# Varying a minibinder against 6-carboxy-5,6,7,8-tetrahydropterin synthase

The surface covered by this 92-residue minibinder was a patch of strands and adjoining loops on 6-carboxy-5,6,7,8-tetrahydropterin synthase from Phycisphaerae. It offered a tryptophan, small hydrophobic side chains, and a mix of polar and acidic groups. Every structure and binding effect described here was computed, not measured.

Target sequence: MAANGRQSPDMWTVSVETHFWASHRLTLPDGSKEPAHSHNFSVTADVGTEKITDMGLVMDFRRLKAMLDKIVADFDNVALDGIDYFKQNNPTAENVAKYIYEQLQPKLHKDVKLEAIRIIEEPGCSAKFTGPH

Starting binder: NDRPFTPGEQKPAAEQANVYVLNLENIHKELKRIDEDELAAELQKEIEKFKAIADNPTRKQLQDLKEYLARMKTVYAKKKAEAELRARLQAQ

The two are predicted to dock like this:
């Protein structure tokens, strides 16, 4: 419906999900670090397009899953705060989502858009990164 | 790979062992949440054994801990799926 004279193009999105088990320690405002604790992080990647292929696809979701799995394999069983990026950026769910976004985006074809990376740290507790602005 | 860790290798090895133990402790918490109390009790016994060596593991101990964690991740994934199915069926 174009209620206000606007038109939105059709958009298709595919999603893949994976997980990894990692620990993190956040640096508190006073510069001290909290004790390390572990989560089973759930990761969802949403990839979209305004123009599907002749086969009716955004992209092969098995290939997308494999790309995501390869990225998160570097985090599995890792203390995130020991990764160089997280030495400079607290390993919050927000920054983990952003880091994964930055690792996945350049691997995707120019005809698709990485719409979001969502991290679930615990049931009901999530953070989402939708790209730079 | 049976050679002792050098001092420069030992600290990272202990740090890695303690990450594995933290992951096992989280699996234990999750097993309790889904009412797998017997399995959680068995896991707790193993956690205590691994904690005793985590600050100074041998190469073999670190590998054994890694492999045990991998097995427990698989066990937990199966138990979680079963618990979610039971909850859905009971809600119908």
């Amino acid at each position: 419906m174009a209620a206000n004279g606007r038109q939105s193009p059709d958009m298709w999105t595919v999603s893949v999900e994976t997980h990894f088990w990692a620990s993190h320690r956040l640096t508190l405002p006073d510069g001290s670090k909290e004790p390390a604790h572990s989560h089973n992080f759930s990761v969802t990647a949403d990839v979209g397009t305004e123009k599907i292929t002749d086969m009716g696809l955004v992209m092969d979701f098995r290939r997308l899953k494999a790309m995501l799995d390869k990225i998160v394999a570097d985090f599995d069983n890792v203390a995130l705060d020991g990764i160089d990026y997280f030495k400079q950026n607290n390993p919050t769910a927000e920054n983990v989502a952003k880091y994964i976004y930055e690792q996945l985006q350049p691997k995707l074809h120019k005809d698709v858009k990485l719409e979001a990376i969502r991290i679930i740290e615990e049931p009901g507790c999530s953070a989402k990164f939708t790209g730079p602005h | 790979n049976d050679r002792p860790f050098t001092p420069g290798e030992q600290k990272p090895a202990a740090e890695q062992a303690n990450v594995y133990v933290l992951n096992l402790e989280n699996i234990h918490k999750e097993l309790k949440r889904i009412d797998e109390d017997e399995l959680a009790a068995e896991l707790q016994k193993e956690i205590e054994k691994f904690k005793a060596i985590a600050d100074n593991p041998t190469r073999k101990q670190l590998q054994d801990l890694k492999e045990y964690l991998a097995r427990m991740k698989t066990v937990y994934a199966k138990k979680k799926a079963e618990a979610e199915l039971r909850a859905r069926l009971q809600a119908q």

On the binder's first helix, Gln16, Val19 and Tyr20 met the target's Asn77–Ala79 loop. Binder Asn23, Asn26 and Ile27 gathered around target Trp21, while binder Lys29 and Glu30 lay near target Glu122. The third helix brought Lys73 and Tyr76 against the same tryptophan.

All mutations were in the binder. Each design was made from and compared with the template, meaning the best design so far, which at first was the starting binder.

## 1. Position 16

In the glutamine 16 to tyrosine variant, the binder's predicted hold on the target was weaker. Gln16 had hydrogen-bonded to the backbone of target Asn77. The variant could not be placed reliably on the target, but a rigid aromatic ring would probably struggle to reproduce a bond made by a slim, flexible amide.

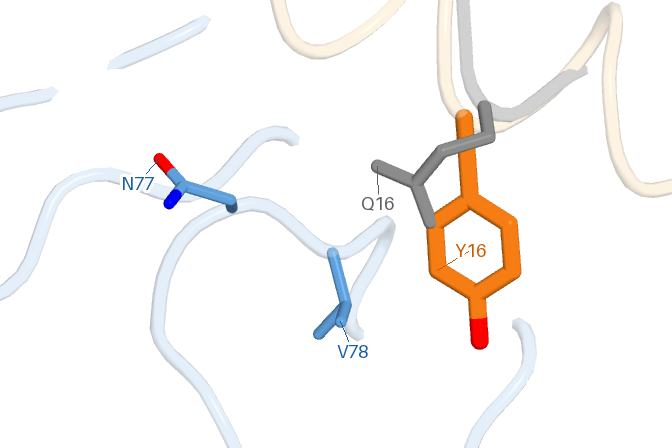
Glutamine 16 to tyrosine is shown with the old side chain in gray, the new one in orange, and target Asn77 and Val78 in blue. Here and below, any dashes link polar atoms that lie close in one sampled model; the text counts only contacts that most of the models share.

## 2. Position 19

Compared with the template, the binder carrying valine 19 to serine showed a loss of predicted affinity. Val19 had rested against target Asn77, Val78 and Ala79. Serine's contacts were uncertain, though a smaller, polar side chain would likely cover this partly hydrophobic loop less well.

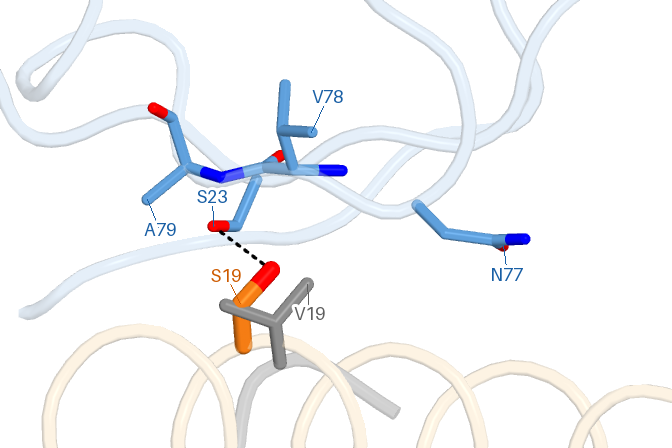
Valine 19 to serine is shown beside target Asn77, Val78 and Ala79.

## 3. Position 22

Leucine 22 to phenylalanine was evaluated next, and the result was predicted to bind more loosely than the template. Leu22, on the first helix, had only grazed target Ser23, Ala36 and Ser38. No dependable binding arrangement emerged, but the ring may have been too broad for that space.

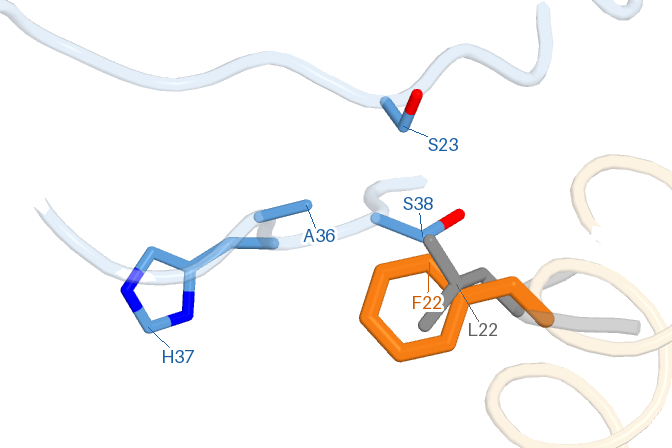
Leucine 22 to phenylalanine is shown with target Ser23, Ala36, His37 and Ser38.

## 4. Positions 22, 26 and 73

With leucine 22 to asparagine, asparagine 26 to tyrosine and lysine 73 to methionine, the modelled hold was weaker. Leu22 had made only light contact, while Asn26 had leaned on target Trp21 and Ser38. Lys73 had lain against target Trp21, formed a salt bridge with Asp76 and hydrogen-bonded to Asn77.

Methionine lacks lysine's charged tip, which offered one plausible explanation. However, the new contacts were unresolved, and no single mutation could be blamed.

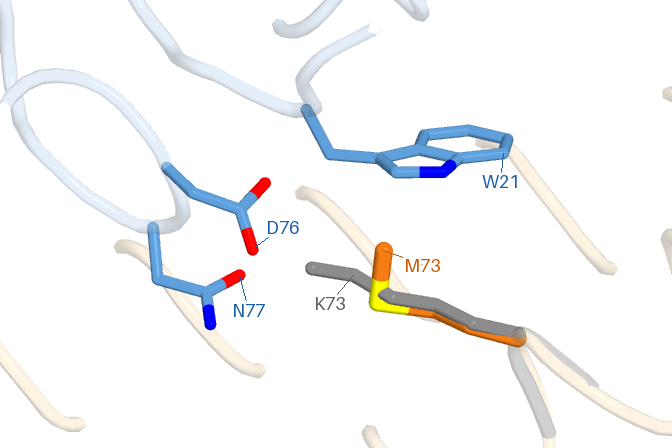
Lysine 73 to methionine is shown near target Trp21, Asp76 and Asn77, with the variant overlaid on the template's pose.

## 5. Position 74

Relative to the template, the binder carrying threonine 74 to lysine showed essentially no change in predicted affinity. Neither side chain made lasting contact with the target from this third-helix position, so the added charge apparently had nothing to act on. The mutation was not kept.

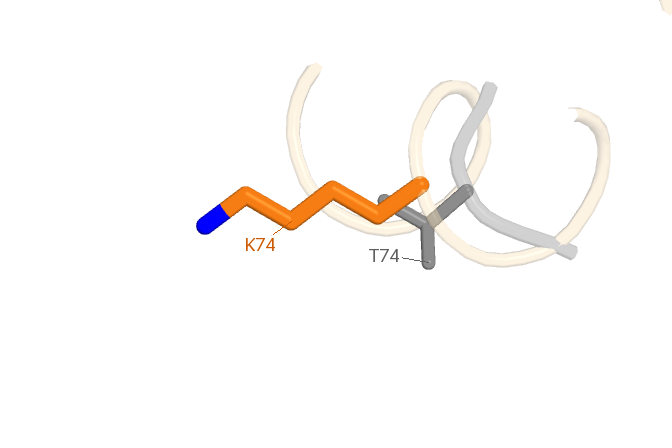
Threonine 74 to lysine is shown with no target residue near enough to draw.

## 6. Positions 20, 23 and 29

This design combined tyrosine 20 to threonine, asparagine 23 to tyrosine and lysine 29 to asparagine, and it was computed to be a looser binder. Tyr20 had touched target Asn77, and Lys29 had formed a salt bridge with target Glu122. Asn23 had sat against target Trp21 while hydrogen-bonding to Ser38 and Asn77. Disturbing any of these could have mattered, and the variant's placement was too uncertain to say more.

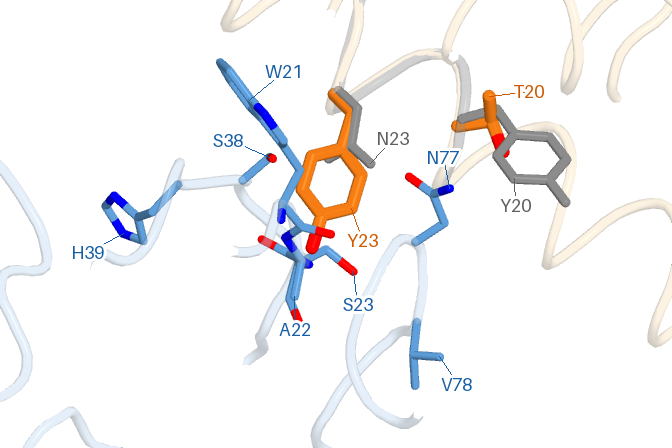
Asparagine 23 to tyrosine and tyrosine 20 to threonine are overlaid on the template's pose near target Trp21, Ser38 and Asn77.

## 7. Position 23

In the asparagine 23 to histidine variant, the predicted grip on the target was weaker. Histidine can form hydrogen bonds too, but its ring may not have fitted where the compact amide sat between target Trp21, Ser38 and Asn77. There was no trustworthy model of the complex to confirm this.

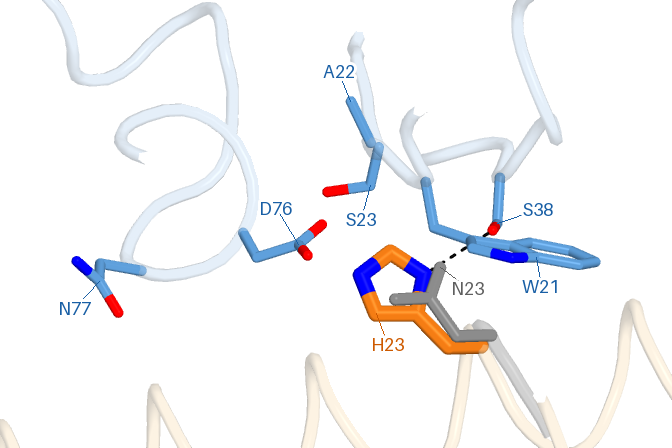
Asparagine 23 to histidine is shown among target Trp21, Ser38 and Asn77.

## 8. Positions 22, 30 and 69

Against the template, the binder carrying leucine 22 to serine, glutamate 30 to aspartate and leucine 69 to valine lost predicted affinity. Both leucines had only brushed the target, with Leu69 reaching from the third helix to target Asn77. Glu30 had sat near the like charge of target Glu122, and aspartate kept that negative charge. With the new contacts unknown, the cause remained unclear.

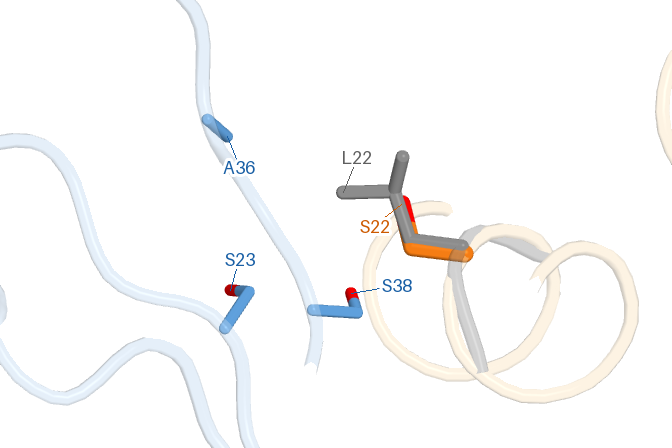
Leucine 22 to serine is shown beside target Ser23, Ala36 and Ser38.

## 9. Position 69

Leucine 69 to threonine was evaluated alone, and the result was predicted to bind more tightly than the template. Like leucine, threonine only skimmed target Asn77, so its own contacts did not explain the gain. Elsewhere, binder Asn23 acquired a hydrogen bond to the backbone of target Trp21. The smaller, more polar residue may have let the helices settle differently against the target. This design became the template.

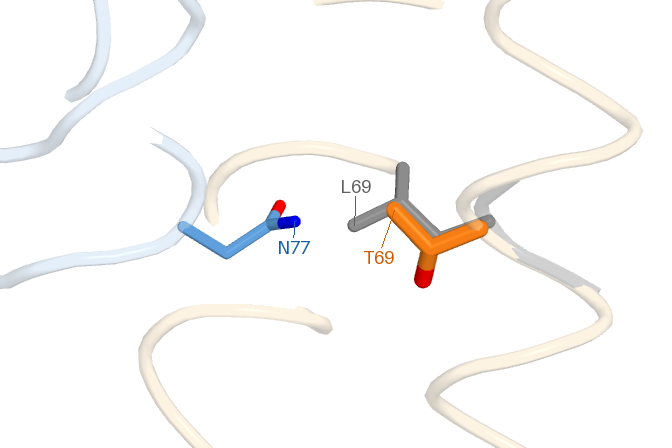
Leucine 69 to threonine is shown next to target Asn77.

## 10. Position 73

In the lysine 73 to histidine variant, the predicted hold was far weaker. Lysine had suited this spot, with a long hydrocarbon stem for target Trp21 and a charged amine for target Asp76 and Asn77. Histidine's placement was unresolved, but being shorter and mostly neutral, it probably could not serve both roles.

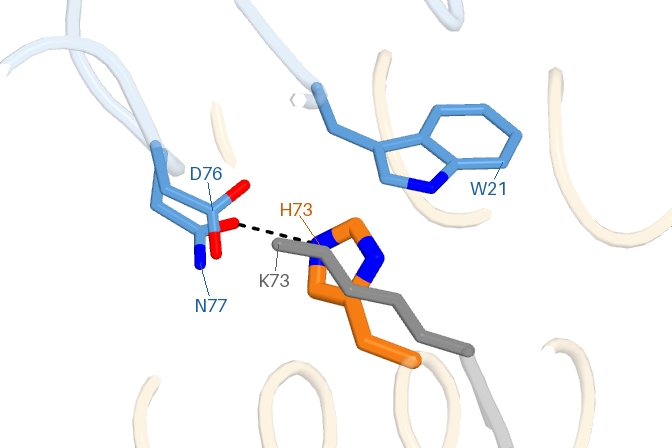
Lysine 73 to histidine is shown with target Trp21, Asp76 and Asn77.

## 11. Position 22

Compared with the Thr69 template, the binder carrying leucine 22 to phenylalanine showed a large loss of predicted affinity. Leu22 had by now settled against target Ala36. As in design 3, the phenylalanine variant found no convincing binding arrangement, again suggesting that the ring fitted poorly.

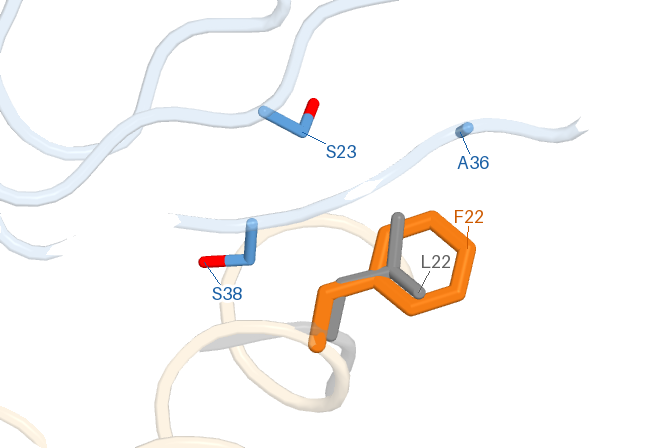
Leucine 22 to phenylalanine is shown near target Ser23, Ala36 and Ser38.

## 12. Position 19

The mutation under test was valine 19 to asparagine, and the modelled binder was much looser than the template. Valine's contacts with target Asn77, Val78 and Ala79 had no reliable counterpart in the variant. Together with the serine result, this suggested that the loop favored a nonpolar partner here.

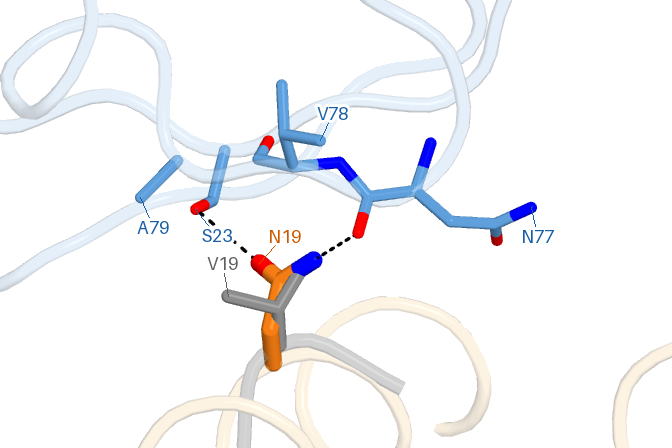
Valine 19 to asparagine is shown against target Asn77, Val78 and Ala79.

## 13. Position 23

In the asparagine 23 to tyrosine variant, the computed hold was far weaker. Asn23 had lain against target Trp21 and hydrogen-bonded to its backbone, as well as to target Ser38 and Asn77. The variant could not be positioned with confidence. As with histidine, a ring probably crowded this enclosed site.

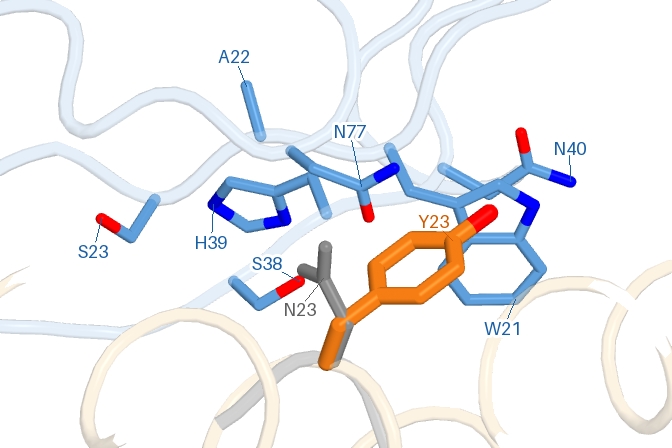
Asparagine 23 to tyrosine is overlaid on the template's pose among target Trp21, Ser38 and Asn77.

## 14. Position 23

In comparison to the template, the binder carrying asparagine 23 to leucine showed a gain in predicted affinity. Leucine gave up the amide's hydrogen bonds and nestled against target Trp21, Ala22 and Asn77. The backbone of binder Leu22 gained a hydrogen bond to target Ser38, while binder Val19 lost contact with target Asn77 and binder Asn26 with target Ser38.

Leucine resembles asparagine in length and branching, so it plausibly fitted where rings had not, with hydrophobic contact making up for the lost bonds. The template now carried Leu23 and Thr69.

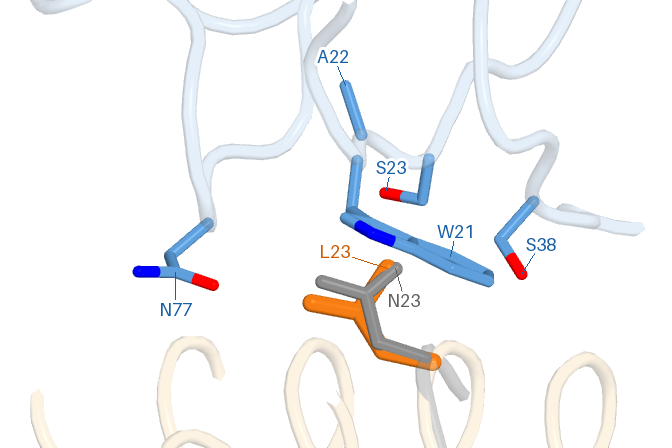
Asparagine 23 to leucine is shown with target Trp21, Ala22, Ser38 and Asn77.

## 15. Position 22

Leucine 22 to tyrosine came next, and the result was predicted to be a looser binder than the template. Tyrosine kept the contact with target Ala36 and the backbone hydrogen bond to target Ser38, and it also reached target Ser23. Binder Asn26 even regained contact with target Ser38. These contacts did not explain the loss, although it agreed with the phenylalanine results.

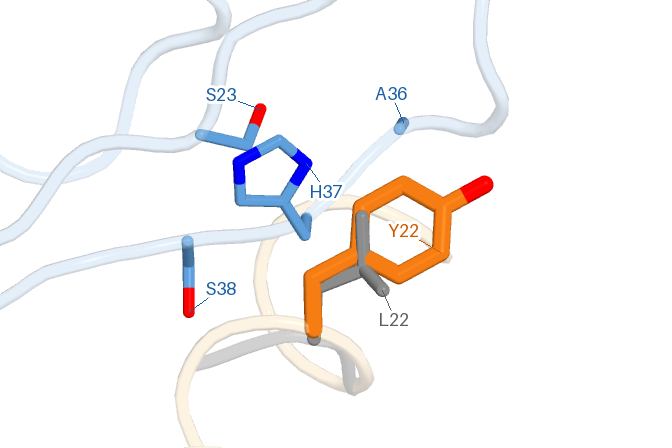
Leucine 22 to tyrosine is shown beside target Ser23, Ala36, His37 and Ser38.

## 16. Positions 22, 23 and 73

With leucine 22 to arginine, leucine 23 to phenylalanine and lysine 73 to histidine, the predicted hold was much weaker. The replaced residues had spanned the site from target Ala36 across Trp21 to Asp76, and no clear arrangement took their place. Histidine 73 had already been costly alone, and a ring at position 23 was also suspect, but their shares could not be separated.

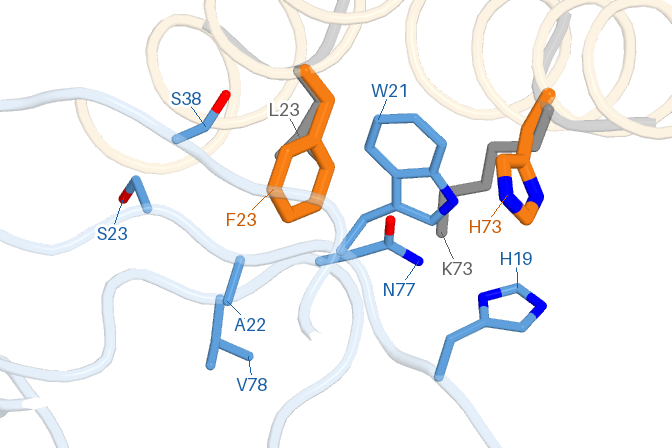
Lysine 73 to histidine and leucine 23 to phenylalanine are overlaid on the template's pose near target Trp21, Ser38 and Asn77.

## 17. Positions 16, 23 and 69

Relative to the template, the binder carrying glutamine 16 to arginine, leucine 23 to tyrosine and threonine 69 to tryptophan showed a steep loss of computed affinity. Gln16 and Leu23 had both engaged target Asn77, whereas Thr69 had no persistent contact in this template. Enlarging all three may have crowded the target loop, though the modelled complex was too uncertain to tell.

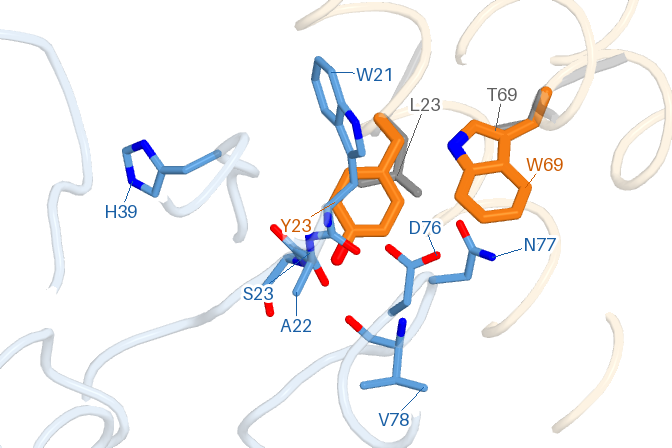
Leucine 23 to tyrosine and threonine 69 to tryptophan are overlaid on the template's pose near target Trp21, Asp76 and Asn77.

## 18. Position 20

Tyrosine 20 to asparagine was evaluated, and the resulting binder was expected to be looser than the template. Tyr20 had rested on target Asn77, while Asn20 made no sustained contact. The shorter side chain apparently could not reach the surface that the ring had covered.

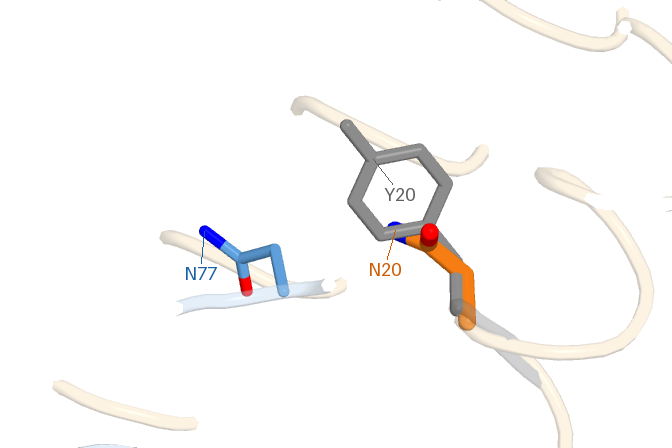
Tyrosine 20 to asparagine is shown next to target Asn77.

## 19. Positions 23, 26 and 46

In the variant with leucine 23 to asparagine, asparagine 26 to glutamate and glutamate 46 to valine, the predicted hold was stronger. The restored Asn23 gave up leucine's contact with target Ala22, stayed against Trp21, and recovered its hydrogen bonds to the Trp21 backbone, Ser38 and Asn77. Where binder Asn26 had touched only target Trp21, the longer Glu26 also reached target Ser38 and His39. Position 46, on the binder's second helix, had no stable contact before or after.

Elsewhere, binder Val19 regained target Asn77, and binder Glu30 no longer sat close to target Glu122, possibly easing repulsion. The backbone hydrogen bond from binder Leu22 to target Ser38 was lost. Glutamate's reach may have helped, but the mutations came together and none could take the credit alone. All three were kept.

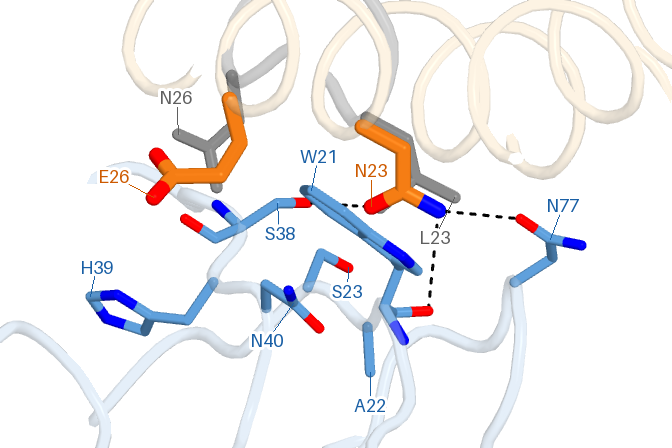
Leucine 23 to asparagine and asparagine 26 to glutamate are shown with target Trp21, Ser38, His39 and Asn77.

## The overall result

Design 19 ranked highest in the series and was predicted to bind far better than the starting binder. Its net mutations were asparagine 26 to glutamate, glutamate 46 to valine and leucine 69 to threonine.

Final binder: NDRPFTPGEQKPAAEQANVYVLNLEEIHKELKRIDEDELAAELQKVIEKFKAIADNPTRKQLQDLKEYTARMKTVYAKKKAEAELRARLQAQ

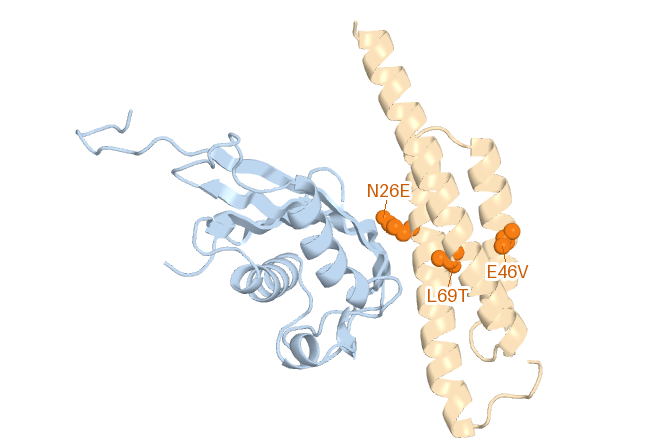
The whole final complex is shown with the target in pale blue, the binder in pale orange, and side chains that differ from the start as orange spheres.

## What this target wants from a binder

The predictions favored a binder that closed around target Trp21 and Asn77. Binder positions 23 and 73 touched both. Position 23 suited a compact, branched side chain, either asparagine for hydrogen bonding or leucine for hydrophobic contact. Leucine won the direct comparison, although asparagine appeared in the top design. Position 73 suited lysine, which could lie along the tryptophan and pair with target Asp76.

Along the target's Asn77–Ala79 loop, the favored binder residues were a hydrogen-bonding Gln16, a small hydrophobic Val19 and a long aromatic Tyr20. Threonine was preferred to leucine at position 69, probably through an indirect effect. In the top design, binder Leu22 met target Ala36 and His37, and binder Glu26 spanned target Trp21, Ser38 and His39. That interface also had binder Ile27 and Tyr76 on target Trp21, binder Lys29 paired with target Glu122, and binder Arg33 on target Pro123, though none of these was tested alone.

The predictions argued against aromatic rings at binder positions 16, 22 and 23, polar replacements for Val19, shortening Tyr20, and giving up the long, positively charged side chain of Lys73.